Designing an antibody Fv against a rattlesnake fused toxin protein

The target is the fused toxin protein of Sistrurus catenatus edwardsii, the desert massasauga rattlesnake. The site lies mainly near the N-terminus of the chain shown, where proline-rich loops flank a short helical stretch carrying an arginine and a phenylalanine.

Target sequence: QDPPRFCSLPAETGECRGRIPRFYYNSASKQCEQFFYSGCGGNANNFETKDQCHYTCVEKPGVCPPRPQQQGQEGKNCENDWKCPGQQKCCRYRGKTECKDAVFEKFASTTRTPTSIGSTPVGSSVPT

Starting antibody Fv: VH: QVQLQESGPGLVKPSETLSLTCTVSGFSLSTYEDHWVRQAPGKGLEWLGVILSNGNTHYNTPFTSRLTISVDTSKNQFSLKLSSVTAADTAVYYCARSTPSGTYHWGQGTLVTVSS VL: EIVLTQSPDFQSVTPKEKVTITCRASQSVLNFLHWYQQKPDQSPKLLIKHASTLLSGIPSRFSGSGSGTDFTLTINSLEAEDAATYYCQQDYSNPLTFGQGTKLEIK

Modelled complex:
Amino acid sequence: QDPPRFCSLPAETGECRGRIPRFYYNSASKQCEQFFYSGCGGNANNFETKDQCHYTCVEKPGVCPPRPQQQGQEGKNCENDWKCPGQQKCCRYRGKTECKDAVFEKFASTTRTPTSIGSTPVGSSVPT
Amino acid sequence: QVQLQESGPGLVKPSETLSLTCTVSGFSLSTYEDHWVRQAPGKGLEWLGVILSNGNTHYNTPFTSRLTISVDTSKNQFSLKLSSVTAADTAVYYCARSTPSGTYHWGQGTLVTVSS
Amino acid sequence: EIVLTQSPDFQSVTPKEKVTITCRASQSVLNFLHWYQQKPDQSPKLLIKHASTLLSGIPSRFSGSGSGTDFTLTINSLEAEDAATYYCQQDYSNPLTFGQGTKLEIK
Repeated sequence: QDPPRFCSLPAETGECRGRIPRFYYNSASKQCEQFFYSGCGGNANNFETKDQCHYTCVEKPGVCPPRPQQQGQEGKNCENDWKCPGQQKCCRYRGKTECKDAVFEKFASTTRTPTSIGSTPVGSSVPT
Repeated sequence: QVQLQESGPGLVKPSETLSLTCTVSGFSLSTYEDHWVRQAPGKGLEWLGVILSNGNTHYNTPFTSRLTISVDTSKNQFSLKLSSVTAADTAVYYCARSTPSGTYHWGQGTLVTVSS
Repeated sequence: EIVLTQSPDFQSVTPKEKVTITCRASQSVLNFLHWYQQKPDQSPKLLIKHASTLLSGIPSRFSGSGSGTDFTLTINSLEAEDAATYYCQQDYSNPLTFGQGTKLEIK
């Protein structure tokens, strides 16, 4: 399956007067980028935090497990997490890719916390 | 008012390529997505694929090896080519254009029969 | 791929009665769920977008509700012209998918 289709929508400021920092997925750069939202209107490609955007549009939450010992058969090739079933991630091992179950690290010195709750993006409940 | 119209041959021989064109008029937005959907006689709707206004395509899995969707912006047209057809590809083919606001505009549909 | 399962597959209904059609998604589609009406030999007609937004020109007897995985199309007082097949459709994730359809007939 693919990431949510609203990730491909353009950033939409809306017609109000506010300047609220928000994040959207830029499909050309394949990254979440900031834009200023007016406070009304817009579309679902609009997130309060960069992490919400990232784990909705860029990759699935969690991390790839360590490289496994030899198995009889390699996993299926994949181009990105979205080519893997369910919550599996596309993991690269020595130039090859395969789908693996994600591992969730306990809190450590690195603070990449997956967004575990899908918040409703701004435009999904108020379409325009 | 927005209008979409499918055109192309109604009869295609097995193993050949089904080719259809959708002509769009009355549409003024610069961001949209162009879809092909089909419906076999007496059956439900089946999404085939989409071409985005940036040129990127997404095809439904059963069709990835046989389907090509393309656009001719100078003619306000987009096209479907489905290669190596069989009787199972007999269907009414619809084109549709969707907007960022979630509205879909549909063509009238055109029946394509695959038969010797 | 997100599977949409409609219920019922078929319903024969008396005019003026309330009709309810359900659509269940195999995973959350938020509100990216749309309802279509299709009469014989016609293209699908969009009735409701984003679960509950009624399109211009659609009679107010049609309404939609739900979010996430469970959605409902309601016809509050069925009219003879409402005999048709109804489809739900999601565009939350590619591939776009449709429910199998619900055929309404008039008794």

Every structure and every effect on binding described here is computed, and none is measured. Residues are numbered sequentially along each chain, without a standard antibody scheme. Binder residues always carry VH or VL, and residues with no chain label belong to the target.

In the starting model, target R5 forms salt bridges with VH E33 and VL D91, and hydrogen bonds with VL N94 and the backbones of VL D91 and VL Y92. It also rests against VL N94 and VL L96. Target D2 hydrogen bonds with VH H58, VL S93 and VL N94. Among the nonpolar contacts, VL Y92 lies against P4 and F6, VL F32 against F6 and A44, VH P100 against L9, VH T31 against P10, and VL H50 against P127. Each trial is built on, and compared with, the parent sequence, meaning the best design up to that point.

1. The substitution VH S98W, in CDR-H3, makes predicted affinity fall sharply. The serine has no lasting contact with the target, and with tryptophan the complex cannot be modelled reliably. A residue that touches nothing on the target may still lack room to grow, and the indole ring plausibly crowds its own loop. The serine stays.

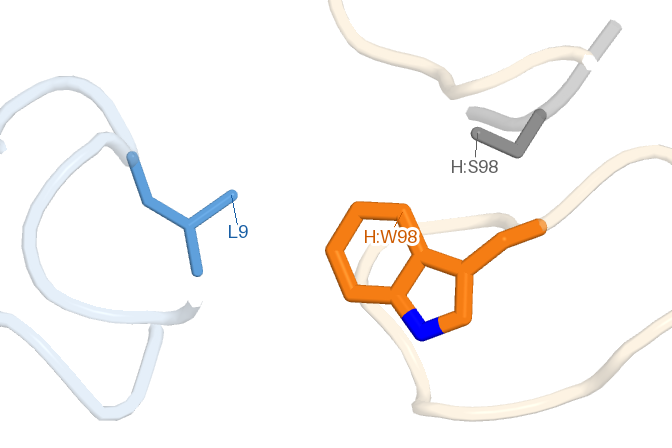
VH S98W is shown near target L9, with the old side chain in gray, the new one in orange and the target in blue. The close-ups each come from a single predicted structure, whose polar contacts are dashed; a bond that most other predictions lack is treated as absent in the text.

2. With VH E33Y, in CDR-H1, predicted affinity falls a long way. The glutamate pairs with target R5, whereas the tyrosine variant finds no convincing binding position. Tyrosine can hydrogen bond but has no negative charge to offer an arginine, so loss of the salt bridge is the likely cause. The parent sequence is kept.

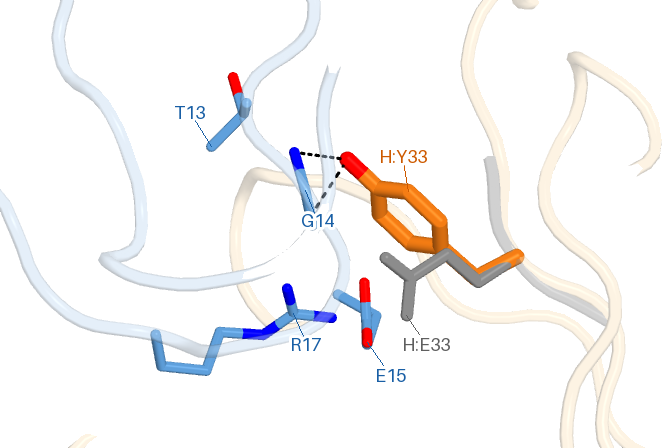
VH E33Y appears with target T13, G14, E15 and R17, with the old binder laid onto the new pose.

3. This trial combines VL F32Y in CDR-L1 with VL S93Y in CDR-L3, and predicted affinity is about unchanged. VL Y32 keeps F6, loses A44, and reaches S125 and the backbone of S124. VL Y93 exchanges a hydrogen bond to the D2 backbone for packing against Q1, P3 and P4. Elsewhere, CDR-L1 gains contacts with the target's C-terminal tail, while VL D91 loses its salt bridge to R5 and VL N94 lets go of D2. Gains and losses may cancel, and the pair is not adopted.

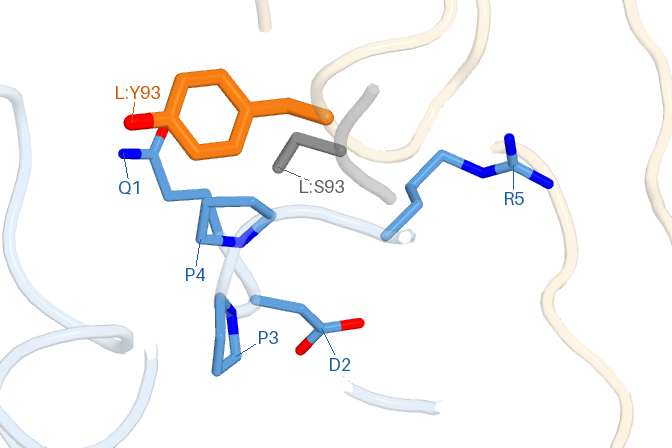
VL S93Y is drawn beside target residues Q1 through R5.

4. VL L30V, in CDR-L1, leaves predicted affinity essentially level. Leucine only grazes F6 and P121, and the shorter valine only grazes S125, while VL F32 loses touch with A44. Exchanging one marginal aliphatic contact for another seems to matter little. The parent sequence keeps its leucine.

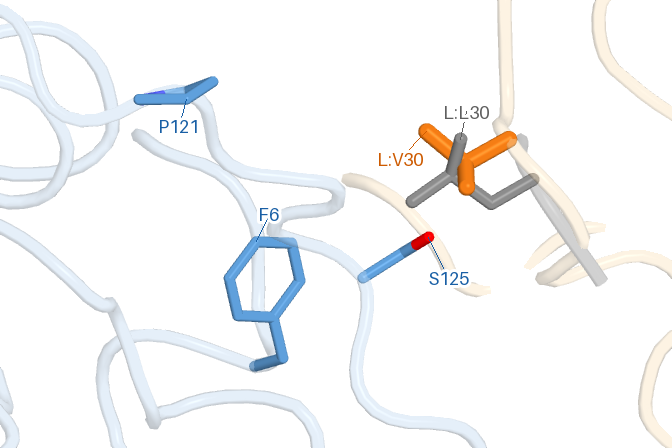
VL L30V is shown with target F6, P121 and S125.

5. For VL Y92I, in CDR-L3, predicted affinity falls steeply. The tyrosine lies against P4 and F6 while its backbone hydrogen bonds to the backbone of R5. Isoleucine yields no dependable model of the complex. Although hydrophobic, a branched side chain probably cannot reproduce the broad, flat face that suits proline and phenylalanine rings. The tyrosine is retained.

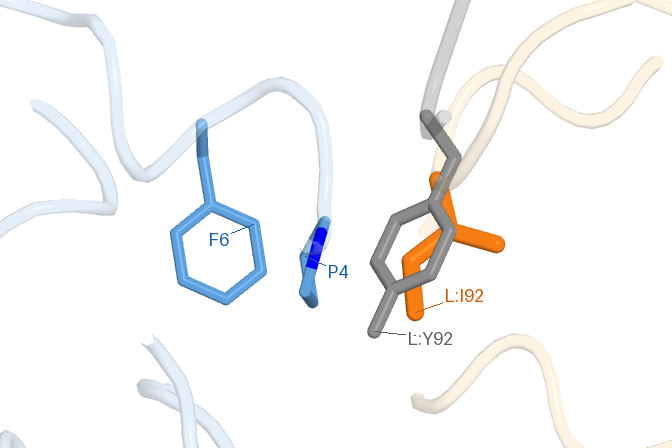
VL Y92I is drawn next to target P4 and F6.

6. VH T31K in CDR-H1 and VL D91S in CDR-L3 are made together, and predicted affinity falls sharply. In the parent sequence, the threonine rests on P10 and the aspartate holds R5 through both charge and backbone. The variant cannot be placed on the target with confidence. Adding a positive charge and removing a negative one could both disfavor a site built around arginine, but their shares cannot be separated. Both are discarded.

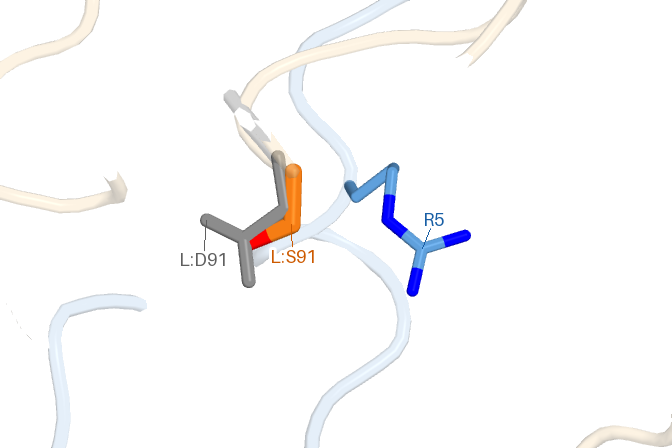
VL D91S appears with target R5.

7. When VL S93Y is made alone, predicted affinity rises. The serine's hydrogen bond to the D2 backbone gives way to a ring lying against Q1, P3 and P4. The binder shifts, losing the VL D91 salt bridge to R5 and the packing of VL N94 against D2. Aromatic rings pair well with prolines, which probably outweighs those losses. Comparison with trial 3 suggests that VL F32Y offsets this benefit there. VL S93Y enters the parent sequence.

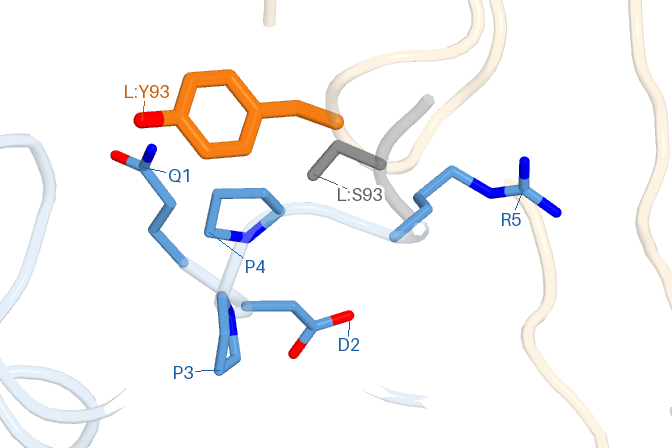
VL S93Y is shown with target Q1, D2, P3, P4 and R5.

8. VH S98W is tried on the new parent sequence, and predicted affinity falls far below it. As in trial 1, a serine with no stable target contact is replaced and no reliable complex emerges. The repeat supports the inference that this part of CDR-H3 cannot house so large a side chain, and the serine remains.

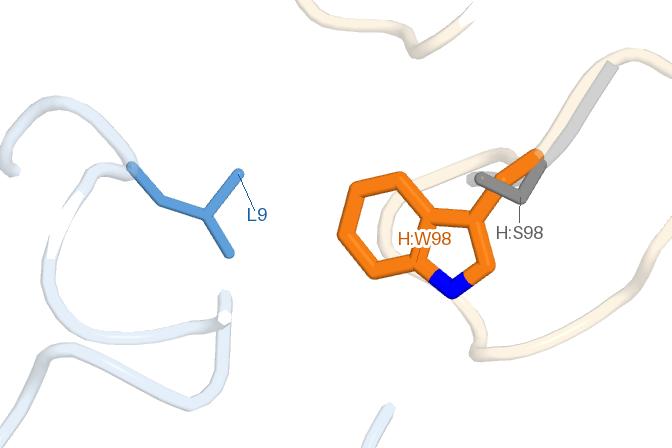
VH S98W is drawn near target L9, with the old binder superimposed on the new pose.

9. VL N94W, in CDR-L3, brings a large fall in predicted affinity. The asparagine hydrogen bonds to D2 and R5 and sits snugly against the arginine, while tryptophan leaves the binding arrangement uncertain. A bulky ring probably neither fits this space nor reproduces the amide's hydrogen bonds. The substitution is dropped.

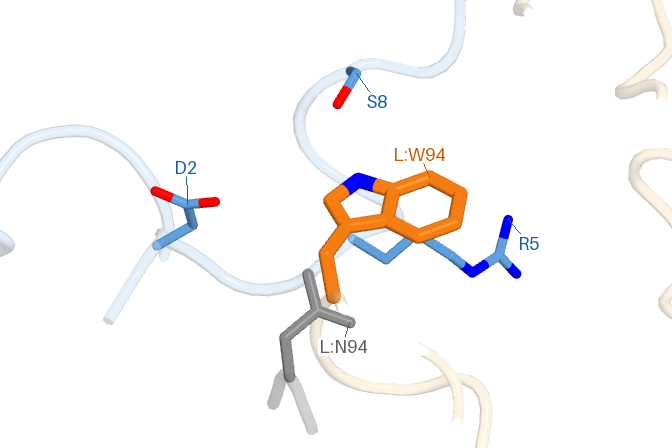
VL N94W appears with target D2, R5 and S8.

10. With VH L52R in CDR-H2 and VL L55Q in CDR-L2, predicted affinity rises. Neither leucine has a persistent target contact. The new arginine just brushes S8, and the glutamine makes no lasting contact either. The binder moves, and VL N94 loses its hydrogen bond to D2. These contacts do not explain the gain, and neither substitution can be credited alone. Both are carried forward.

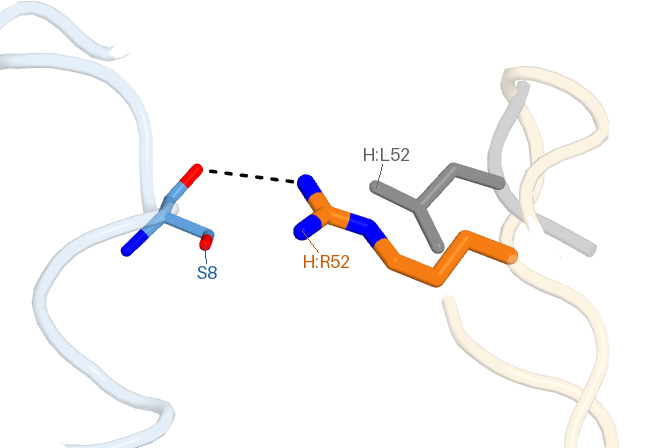
VH L52R is shown beside target S8.

11. After VH T31S, in CDR-H1, predicted affinity holds roughly steady. Removing the threonine's methyl group reduces the packing against P10 to a light touch. As the binder resettles, VH P100 picks up P10, VL L30 meets V126, and VL N31 meets S124. These contacts may make up for the smaller side chain. The parent sequence keeps threonine.

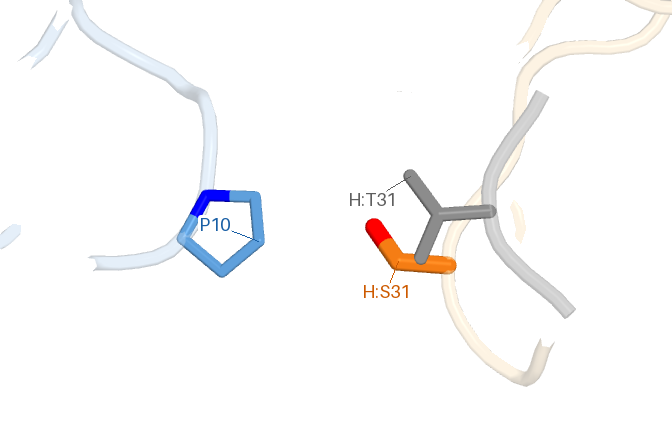
VH T31S is drawn with target P10.

12. VH H35L in CDR-H1 is paired with VL H50T in CDR-L2, and predicted affinity falls. VH H35 lightly touches R5, a contact that leucine lacks. VL H50 has no regular partner in this parent sequence, whereas threonine lies against P127. In the shifted complex, CDR-H3 forms backbone hydrogen bonds with V126 and T128, and VH R52 takes over L9 from VH P100. However, VL F32 loses A44 and the VL D91 backbone releases R5. The new tail contacts apparently fail to repay disturbance of the core. Neither substitution is kept.

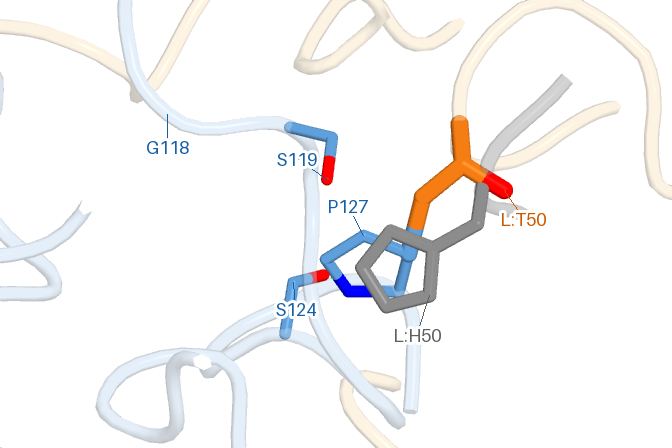
VL H50T appears with target G118, S119, S124 and P127.

13. Combining VH R52S in CDR-H2 with VH Y104E in CDR-H3 makes predicted affinity fall. The arginine skims S8 and the tyrosine skims R5, but neither replacement holds a target contact, so the added acid does not pair with R5. The binder shifts, VL gains contacts with I117, G123 and S124, and VH P100 leaves L9. That lost hydrophobic contact may contribute, though either substitution could be responsible. The parent sequence stands.

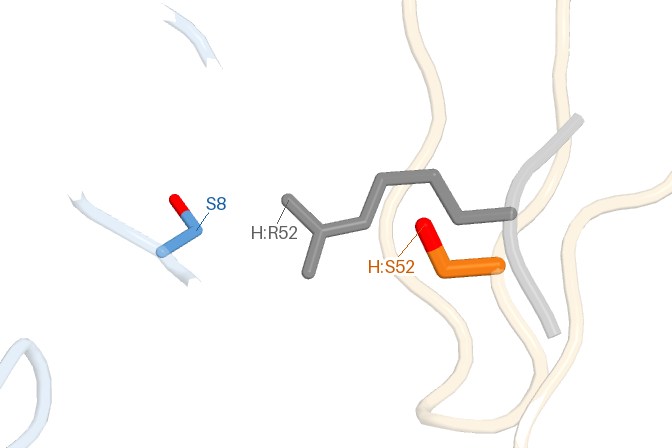
VH R52S is shown near target S8.

14. With VL N94K, in CDR-L3, predicted affinity falls heavily. The asparagine still hydrogen bonds to R5 and rests against it, and the lysine variant has no trustworthy placement. Lysine could repel the arginine, but neutral tryptophan is also very costly here. The shared explanation is more likely the loss of a compact, well-placed amide. Asparagine stays.

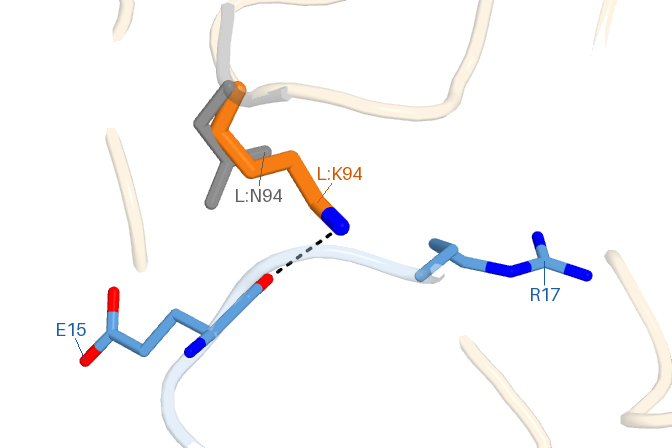
VL N94K is drawn with target E15 and R17, with the old binder overlaid on the new pose.

15. VH H35V is made alone, in CDR-H1, and predicted affinity falls. Valine loses the histidine's faint contact with R5, and the binder repositions. VH R52 gains a salt bridge to D2 and CDR-H3 reaches N43 and P121, but VL D91 and VL N94 lose their hydrogen bonds to R5, and VH P100 loses L9. Read with trial 12, this suggests that the histidine helps organize the surroundings of R5 despite hardly touching it. It is retained.

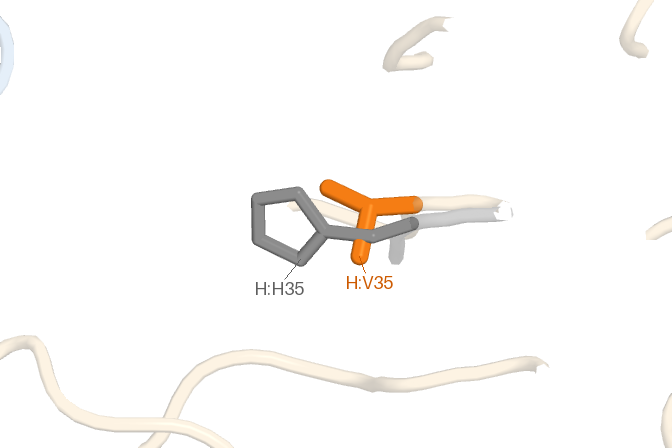
VH H35V is shown with the old binder laid onto the new pose and no target residue near enough to draw.

16. For VL F32R, in CDR-L1, predicted affinity falls. Phenylalanine lies against F6 and A44, while arginine keeps F6 and contacts P121 in place of A44. The accompanying shift brings VL Q27 to Q87 and VL N31 to T120 and P121, but breaks the hydrogen bond between the VL D91 backbone and R5. A flexible, charged side chain is probably a poorer match for this nonpolar patch than a phenyl ring. The substitution is rejected.

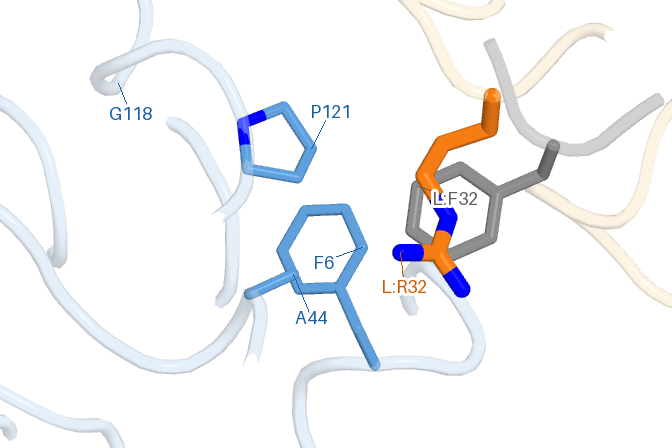
VL F32R appears with target F6, A44, G118 and P121.

17. VH E33Y is made on the current parent sequence, and predicted affinity falls drastically. The salt bridge to R5 is removed and, as in trial 2, no credible complex results. The substitutions adopted in between do not appear to relieve the need for this charge, so glutamate stays.

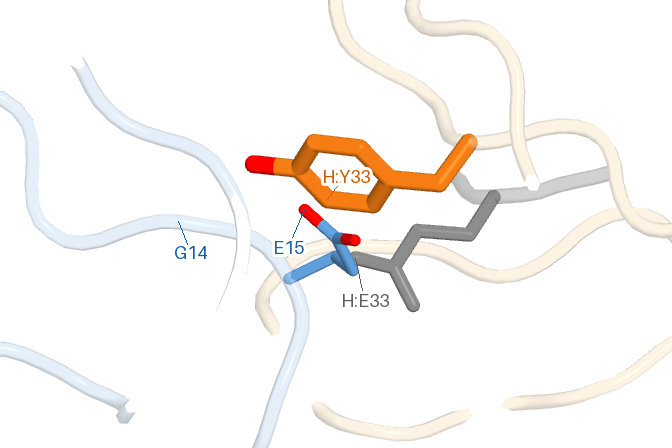
VH E33Y is drawn with target G14 and E15, with the old binder superimposed on the new pose.

18. VL F32T, in CDR-L1, produces a fall in predicted affinity. Threonine still contacts F6 but no longer reaches A44. The binder shifts so that VL N31 engages I117 and S119, and VL Y93 meets W82. Since arginine and threonine both keep F6 yet fare worse, while tyrosine is tolerated within the pair in trial 3, an aromatic ring seems to be what this position prefers. Phenylalanine is kept.

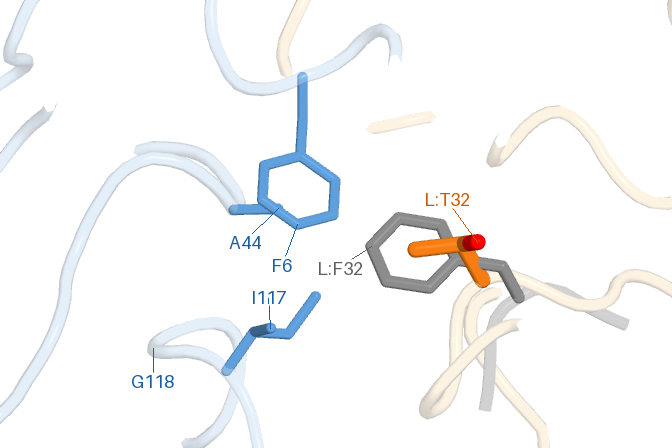
VL F32T is shown with target F6, A44, I117 and G118.

19. With VL L30R, in CDR-L1, predicted affinity rises. In this parent sequence the leucine lies against T113. After a shift of the binder, arginine makes only glancing contact with T56, S119 and P121, which does not account for the gain. A long polar side chain may suit this rim position better than leucine or valine, but that is conjecture. VL L30R is adopted.

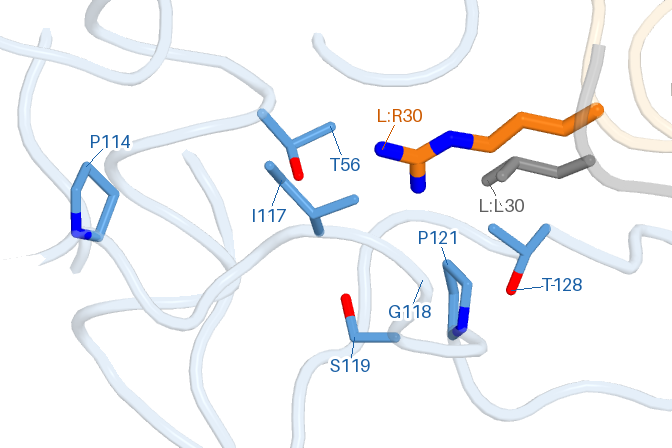
VL L30R is drawn among target residues including T56, S119 and P121.

The best design carries VH L52R, VL L30R, VL L55Q and VL S93Y. Its predicted affinity is far above that of the starting Fv, although its interface is modelled with only moderate confidence.

Final Fv: VH: QVQLQESGPGLVKPSETLSLTCTVSGFSLSTYEDHWVRQAPGKGLEWLGVIRSNGNTHYNTPFTSRLTISVDTSKNQFSLKLSSVTAADTAVYYCARSTPSGTYHWGQGTLVTVSS VL: EIVLTQSPDFQSVTPKEKVTITCRASQSVRNFLHWYQQKPDQSPKLLIKHASTLQSGIPSRFSGSGSGTDFTLTINSLEAEDAATYYCQQDYYNPLTFGQGTKLEIK

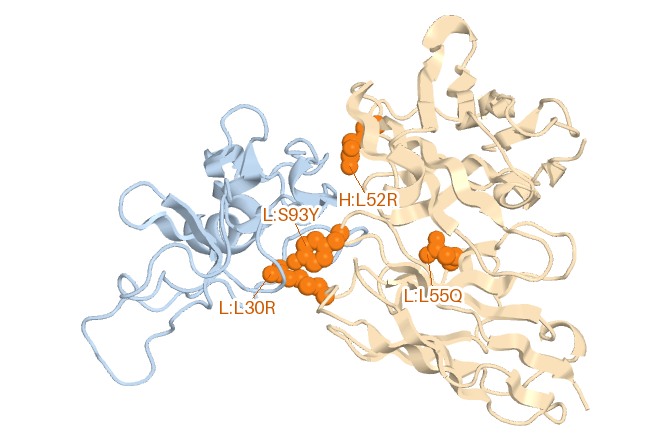
The whole final complex is shown with the target in pale blue, the binder in pale orange and the side chains that differ from the start as orange spheres.

The predictions favor a binder organized around target R5. That arginine calls for a negative charge at VH E33 and a compact amide at VL N94, supported by backbone hydrogen bonds from VL D91 and VL Y92 and by packing from VL L96. Around this polar center the models prefer aromatic rings: VL F32 against F6 and A44, VL Y92 against P4 and F6, and VL Y93 against Q1, P3 and P4. Smaller side chains cover the next loop, with VH P100 on L9 and VH T31 on P10, where serine does about as well.

At the periphery, the predictions favor arginine over leucine at VL position 30, and the pair VH R52 and VL Q55 over the original leucines. The reasons are unclear, and positive charge should not be taken as a general rule, since VH R52 ends up close to the like charge of R5.

The predictions argue against a bulky ring at VH S98, a large or cationic residue at VL N94, loss of the acid at VH E33, nonaromatic residues at VL F32 or VL Y92, and an aliphatic replacement for VH H35. They also give no reason to pursue contacts with the target's C-terminal tail at the expense of those with R5, F6 and L9.